The target is an AsnC family transcriptional regulator from the Terrabacteria group, possibly just one domain of it.

Target sequence: MTFKDDRLLDETGWSILRELQKDARLSFPELGRRVGLSTPAVAERVRKLEDAGVITGYGAHVDTAKVGLPMMAFIRITTTPQTEASLRALMTDLPELLECHRVTGNESFLLKLVVTSIAHLEQVLNQLMRTGPVTTSIVLSTPLPGEPIKQEATRREHDPIAHTSQEH

Starting minibinder: SNYGGYEYILAAILVNPEGEYSIYEMLFNDKEEMEEYRELFEDIVDQALDYNPDHEVRYQGPIDLNDEDDVEEFEEVLREADEERQ

Folding the sequences together gives this model.
């Protein structure tokens, strides 16, 4: 019996992910040449990655400053059970919101926003403050603006170095 | 620590008329870097107050996390703001 998940994320599967994260506009013939597969074979492998939800989509990367959103901020909000519902409702109509994560701690959320100015940020903060205290960290720079997902990240927990450090 | 090994903070606590509060913060590893951003931070707080002229700045300043008095001053203001929010 073939284990489909094992074949899906073998070295070829990771090579496909690596290449598509660098340039998702590669044709299947070019992608096949780079990963060592025929055009029909690589097209099938990509389709399987999409169907399994490993590839969730494709999109353009946008420089937010060049589109008039030069200010980025991370907002931490502490809510109660009652105000969490209000925050979730607010988030559905907040075009400045890029990401929202529920993080460990005191029922906290971490939001990533882009805005045009401090005045614009304060406008958003006034709405968010109704759901609980907010702490705002304004992004000064972005040394790593979204690195691709690397196969090496999956190996660190099982790496002998990690076990050796714990064992002394 | 709450600050992940950073040693210096530029922070401000702003409170609205309803007693709700927000915090601006920038974290730094060294004092020289903090001083490079001090004017920017002051401009940010000034612009926040221009938009919300009825808000109050309850705290603004550099915090040396190794200076007990700096940390105590900030934490006392924050504690008072949180008590008022209730």
């Amino acid at each position: 019996m073939t284990f489909k998940d094992d074949r899906l994320l073998d070295e070829t599967g990771w090579s496909i992910l690596r290449e598509l994260q660098k340039d998702a506009r590669l044709s299947f013939p070019e992608l096949g040449r780079r990963v060592g597969l025929s055009t029909p074979a690589v097209a099938e492998r990509v389709r399987k990655l999409e169907d399994a939800g490993v590839i969730t989509g494709y999109g353009a990367h946008v420089d937010t400053a060049k589109v008039g959103l030069p200010m980025m901020a991370f907002i931490r909000i502490t809510t109660t059970p009652q105000t969490e519902a209000s925050l979730r409702a607010l988030m559905t109509d907040l075009p400045e919101l890029l990401e929202c994560h529920r993080v460990t701690g005191n029922e906290s959320f971490l939001l990533k926003l882009v805005v045009t100015s401090i005045a614009h940020l304060e406008q958003v903060l006034n709405q968010l403050m109704r759901t609980g205290p907010v702490t705002t960290s304004i992004v000064l720079s972005t040394p790593l603006p979204g690195e691709p997902i690397k196969q090496e990240a999956t190996r660190r927990e099982h790496d002998p170095i990690a076990h050796t450090s714990q064992e002394h | 620590s709450n600050y992940g090994g950073y040693e210096y903070i530029l922070a401000a606590i702003l409170v609205n008329p309803e007693g709700e509060y927000s915090i601006y913060e920038m974290l730094f590893n060294d004092k020289e870097e903090m001083e490079e951003y001090r004017e920017l931070f002051e401009d940010i707080v000034d612009q926040a107050l221009d938009y919300n002229p009825d808000h109050e700045v309850r705290y603004q300043g550099p915090i040396d996390l190794n200076d007990e008095d700096d940390v105590e001053e900030f934490e006392e203001v924050l504690r008072e703001a949180d008590e008022e929010r209730q």

Every structure and binding outcome here is a computed prediction, and none has been tested by experiment.

We begin with Y37R, in the binder's first helix, and computed binding stays about level. Tyrosine and arginine both rest against the target's L140. Elsewhere, a salt bridge between binder E25 and target R76 disappears at no evident cost. The parent sequence, meaning the best design so far, remains the starting one.

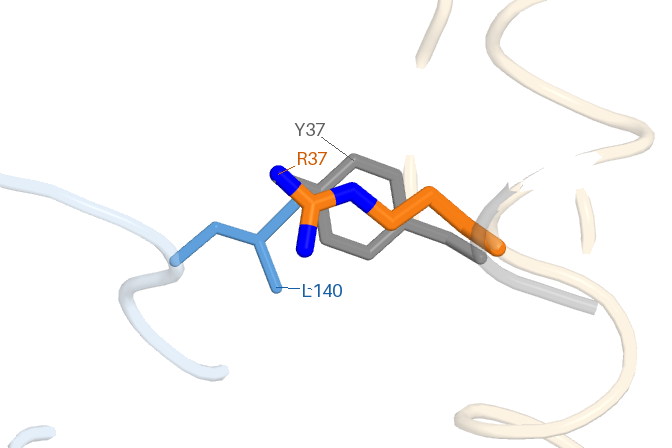
Y37R beside target L140, with the old side chain in gray, the new one in orange and the target in blue. Each close-up shows one of several predicted models, with close polar atoms joined by dashes; some don't hold up in repeat predictions, and the text doesn't count them.

The next mutant combines E20N, S22K, Y24F and Y37M, and it is predicted to bind worse. In the parent sequence, E20 and S22, on the second strand, lean on target M129, while Y24 hydrogen-bonds to target E122. Phenylalanine lacks the hydroxyl for that bond, which may matter, but the model cannot place this mutant reliably, and no single swap can be blamed.

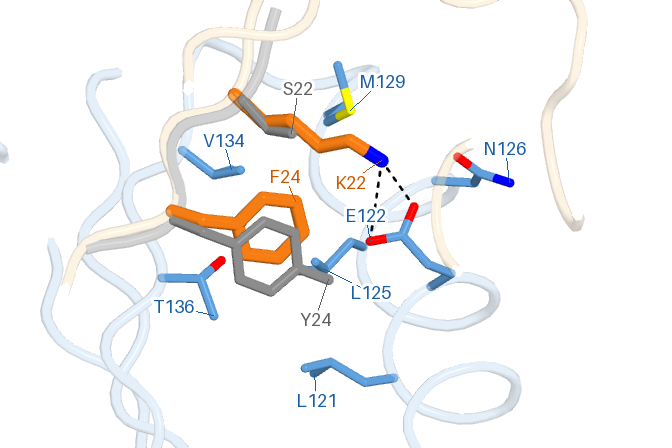
Y24F and S22K near target E122, L125, M129 and T136.

With I23V, predicted binding is about the same. This residue pairs with the target's strand through backbone hydrogen bonds to V134 and T136, and it touches T135. Valine, another branched residue well suited to strands, preserves all of that. The swap is not kept.

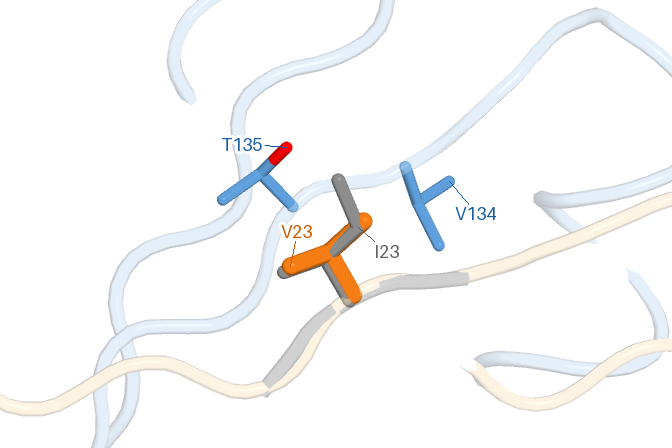
I23V beside target V134 and T135.

One position along, Y24I is predicted to impair binding severely. The tyrosine lies against target E122, T136 and I138, besides hydrogen-bonding to E122. With isoleucine there is no dependable pose, plausibly because a shorter side chain with neither ring nor hydroxyl cannot span those residues.

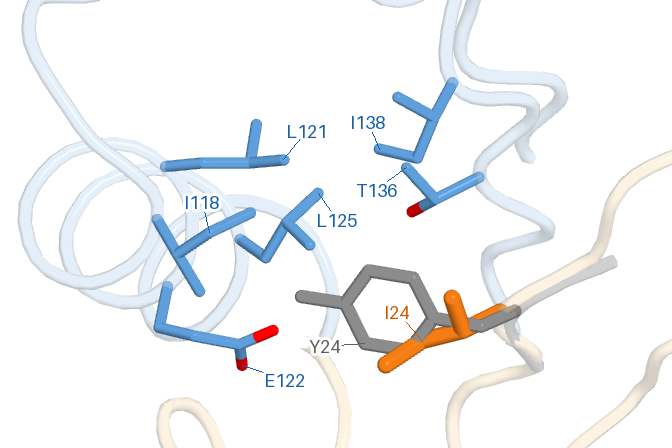
Y24I among target L121, E122, T136 and I138.

Now take I23M, I44Q, Y51F and D82T together. Computed binding falls sharply, and the binder's placement becomes uncertain. In the parent sequence, I44 on the first helix meets target I118 and I138, and Y51 covers target A119, E122 and Q123. A polar glutamine on that greasy isoleucine patch is one suspect among the four swaps.

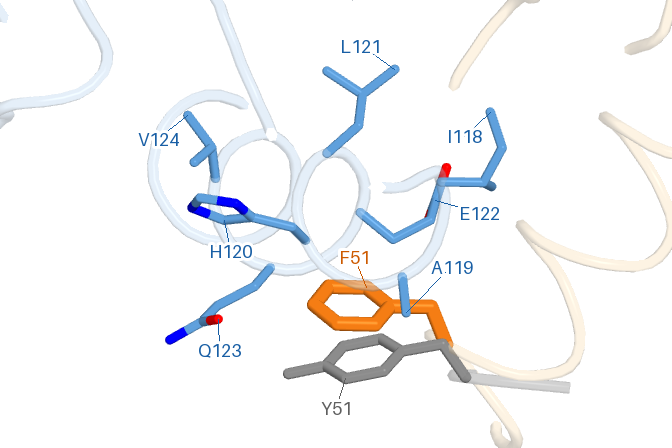
Y51F, overlaid on the parent sequence's pose, near target A119, E122 and Q123.

The mutant with E20I, E25R, D82E and R85Y performs about the same in silico. I20 reaches beyond target M129 to G132 and P133, Y85 also meets those two loop residues, and binder Y21 gains a backbone hydrogen bond to target V134. But R25 only grazes target T135 and T136, giving up the glutamate's backbone bond and its salt bridge to R76. Gains and losses may cancel, and the parent sequence stands.

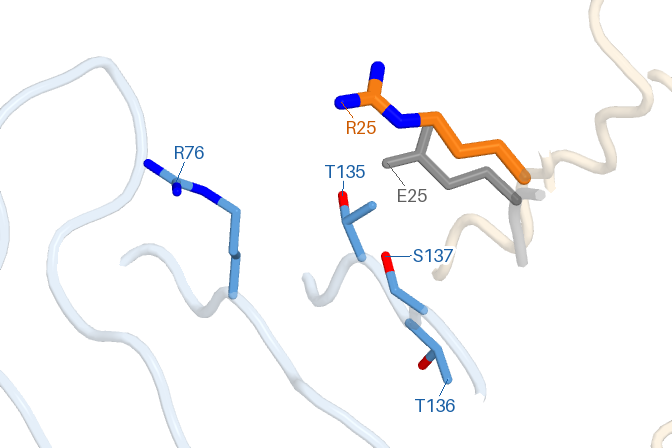
E25R with target R76, T135, T136 and S137.

What about E20L, Y24I, E25S and N52Q? By the model, this mutant is far less likely to bind, and it has no trustworthy pose. It alters N52, a loop residue that hydrogen-bonds to target E122 and N126. However, Y24I was very damaging alone, so we learn little about its companions.

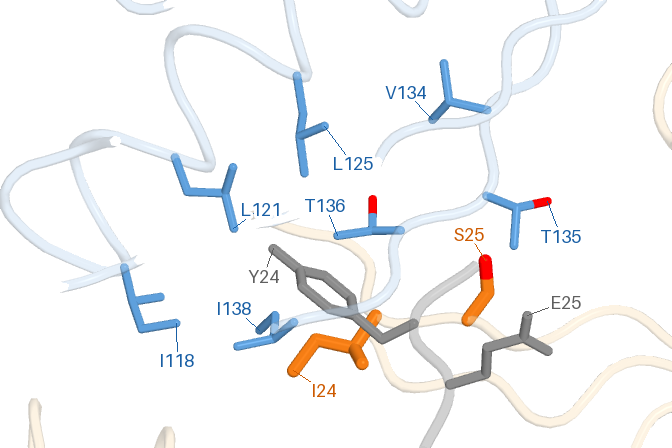
Y24I and E25S near target L121, T135, T136 and I138.

Combining F28Y, I44H, H55N and D82V sends computed binding steeply down, again without a settled pose. The original F28, H55 and D82 only brush the target, whereas I44 sits on its hydrophobic patch. Suspicion therefore returns to a more polar residue at 44, though that is an inference.

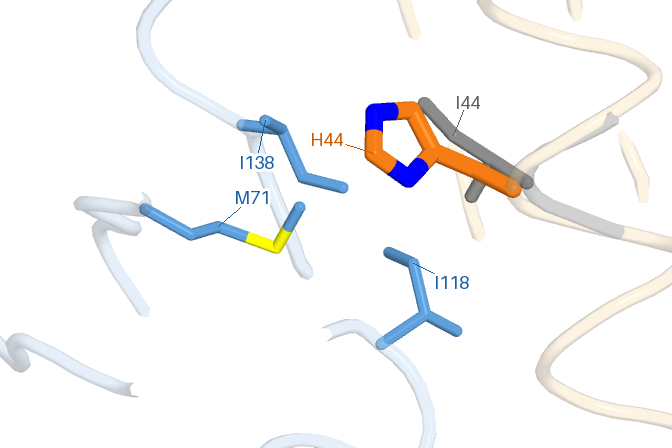
I44H, overlaid on the parent sequence's pose, near target M71, I118 and I138.

Next come Y37R, Y51A and H55N, which together are predicted to improve binding. A51 still touches target A119 and E122 but lets go of Q123. R37 stays on target L140, and N55 skims target E122. Meanwhile, binder Y24 picks up target L125, and binder I44 loses target I138. Since Y37R alone was neutral, perhaps the small alanine lets the binder's helix settle better against the target's. All three swaps enter the parent sequence.

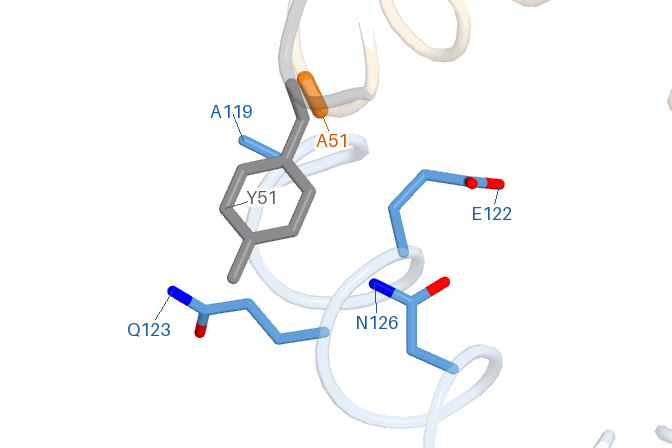
Y51A facing target A119, E122, Q123 and N126.

On that background, the mutant with E20G, E25D and I44E is predicted to bind far worse, and its position is unresolved. I44 had been contacting target I118, an unwelcoming neighbor for a charge. Glycine and aspartate also tend to be poor strand formers, so the pairing with the target could suffer too.

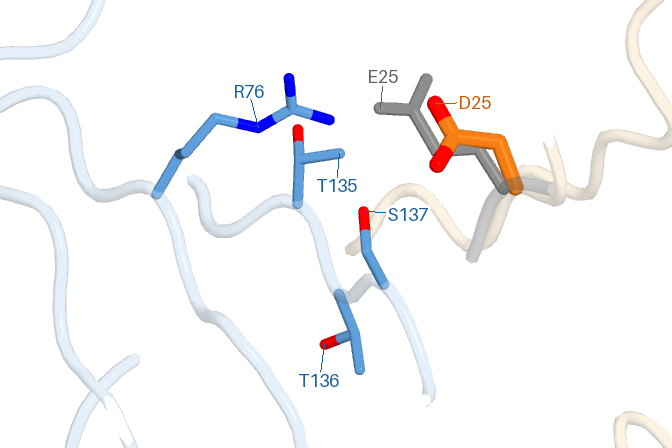
E25D, overlaid on the parent sequence's pose, near target R76, T135, T136 and S137.

E20M, alone, outperforms the parent sequence in silico. The glutamate made only glancing contact with target M129 and R130, while methionine lies across M129, G132 and P133. Binder Y21 gains the backbone bond to target V134, although Y24 and R37 lose target L125 and L140, respectively. A flexible nonpolar side chain seems to suit this surface and may help extend the strand pairing. We carry it forward.

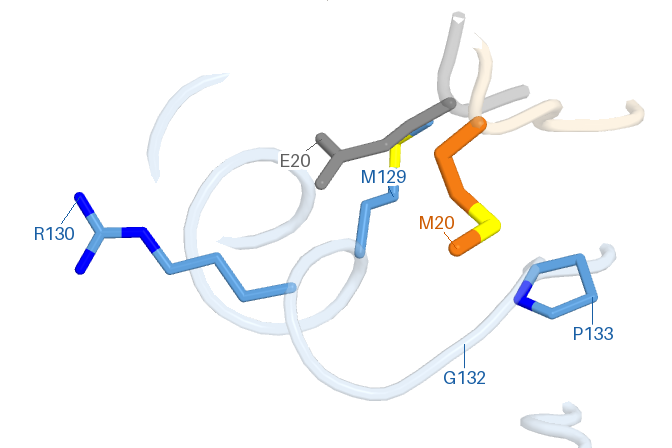
E20M beside target M129, R130, G132 and P133.

E25Q leaves computed binding essentially unchanged. Glutamine keeps the contact with target T135 and the backbone bond to T136, and binder R37 returns to target L140. The negative charge therefore looks dispensable here, but the parent sequence retains E25.

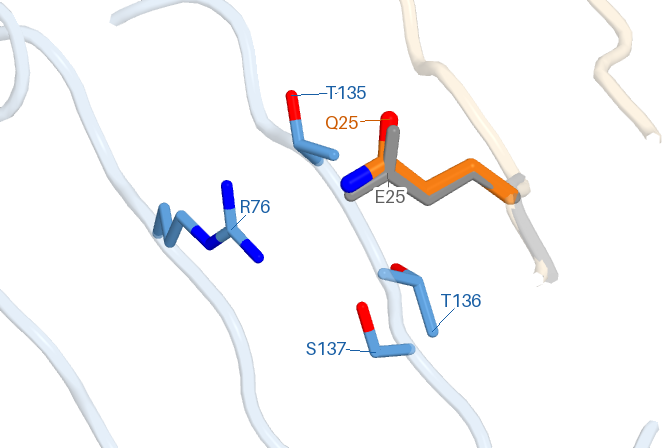
E25Q with target R76, T135, T136 and S137.

On the binder's first strand, N16Q is predicted to impair binding. Asparagine hardly reached target M129, whereas the longer glutamine presses against it and hydrogen-bonds to target N126. Binder E25 also regains its salt bridge, and the hydrogen bond from binder N52 to target E122 gives way to one from N55. These contacts do not readily explain the decline, and the swap is dropped.

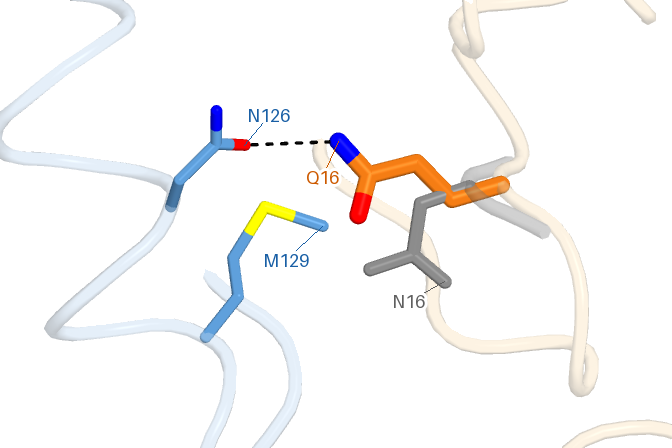
N16Q near target N126 and M129.

With I9M, I23V, M34Y and R38Q, computed binding goes up. Positions 9, 34 and 38 have no consistent contact with the target before or after, and V23 does what isoleucine did. The differences appear elsewhere: binder E25 hydrogen-bonds to target S137, and binder F28 and R37 close on target L140. A subtle adjustment of the binder's fold could be responsible, but we cannot credit any one swap. All four join the parent sequence.

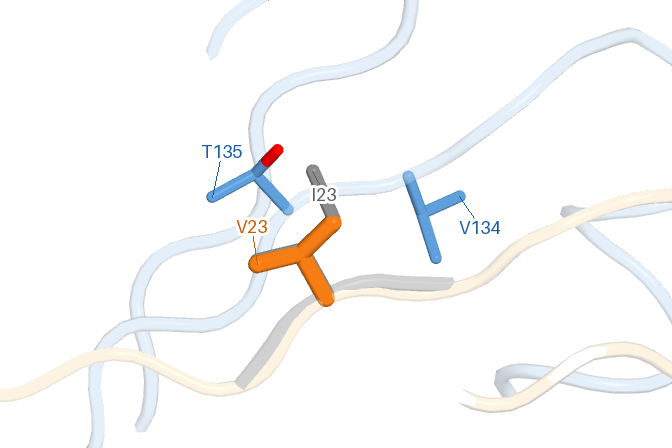
I23V next to target V134 and T135.

A51F makes the design less likely to bind, by the model, so alanine stays. Phenylalanine keeps target A119 and E122 and adds Q123, just as the original tyrosine had. The extra contact does not pay, which supports the idea that this spot prefers a small residue to an aromatic ring.

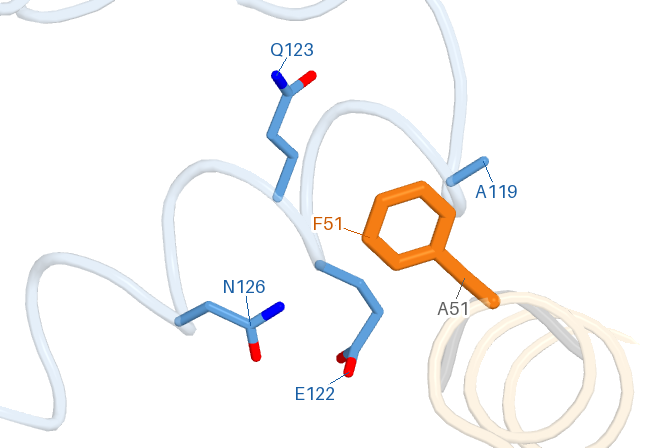
A51F facing target A119, E122, Q123 and N126.

M20E, restoring the original residue, underperforms in silico. Glutamate holds on to target M129 but loses G132 and P133. Binder Y24 regains target L125, yet the backbone bond from Y21 to target V134 is gone. This largely mirrors E20M and strengthens the case for methionine, which stays.

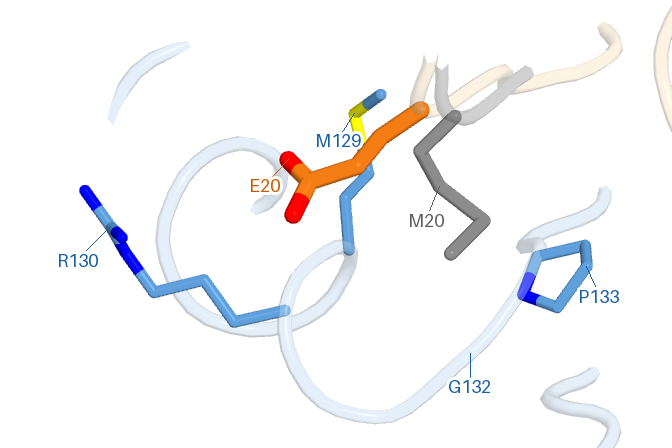
M20E beside target M129, R130, G132 and P133.

The best design, then, carries I9M, E20M, I23V, M34Y, Y37R, R38Q, Y51A and H55N. It is predicted to bind far better than the start, and its interface is modelled with confidence.

Final sequence: SNYGGYEYMLAAILVNPEGMYSVYEMLFNDKEEYEERQELFEDIVDQALDANPDNEVRYQGPIDLNDEDDVEEFEEVLREADEERQ

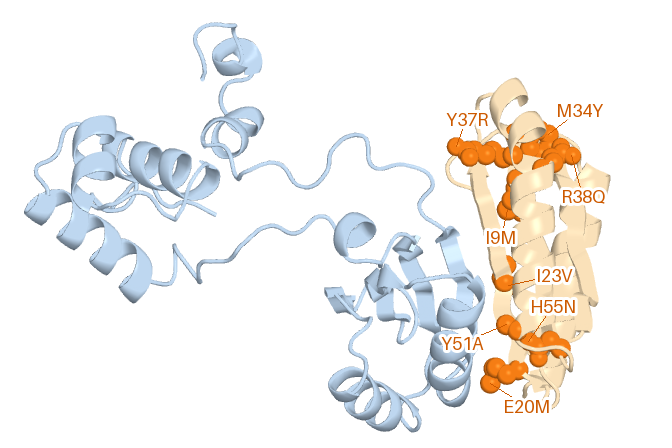
The whole final complex, with the target in pale blue, the binder in pale orange and side chains that differ from the start as orange spheres.

So what does this target want? The predictions favor a binder strand whose residues 21, 23 and 25 pair through the backbone with target V134 and T136. Isoleucine or valine serves at 23, and glutamate or glutamine at 25. They favor methionine at 20, covering target M129, G132 and P133, and tyrosine at 24, hydrogen-bonding to target E122 while nestling against L121, T136 and I138.

Around that strand, the preferred design sets a hydrophobic I44 on target I118 and a small A51 against target A119 and E122. Its N52 hydrogen-bonds to target E122 and N126, and its M26, F28 and R37 gather around target L140.

The predictions argue against glutamate at binder position 20, isoleucine at 24, a bulky ring at 51 and glutamine at 16. Polar or charged residues at 44 also look risky, although we have seen them only alongside other swaps.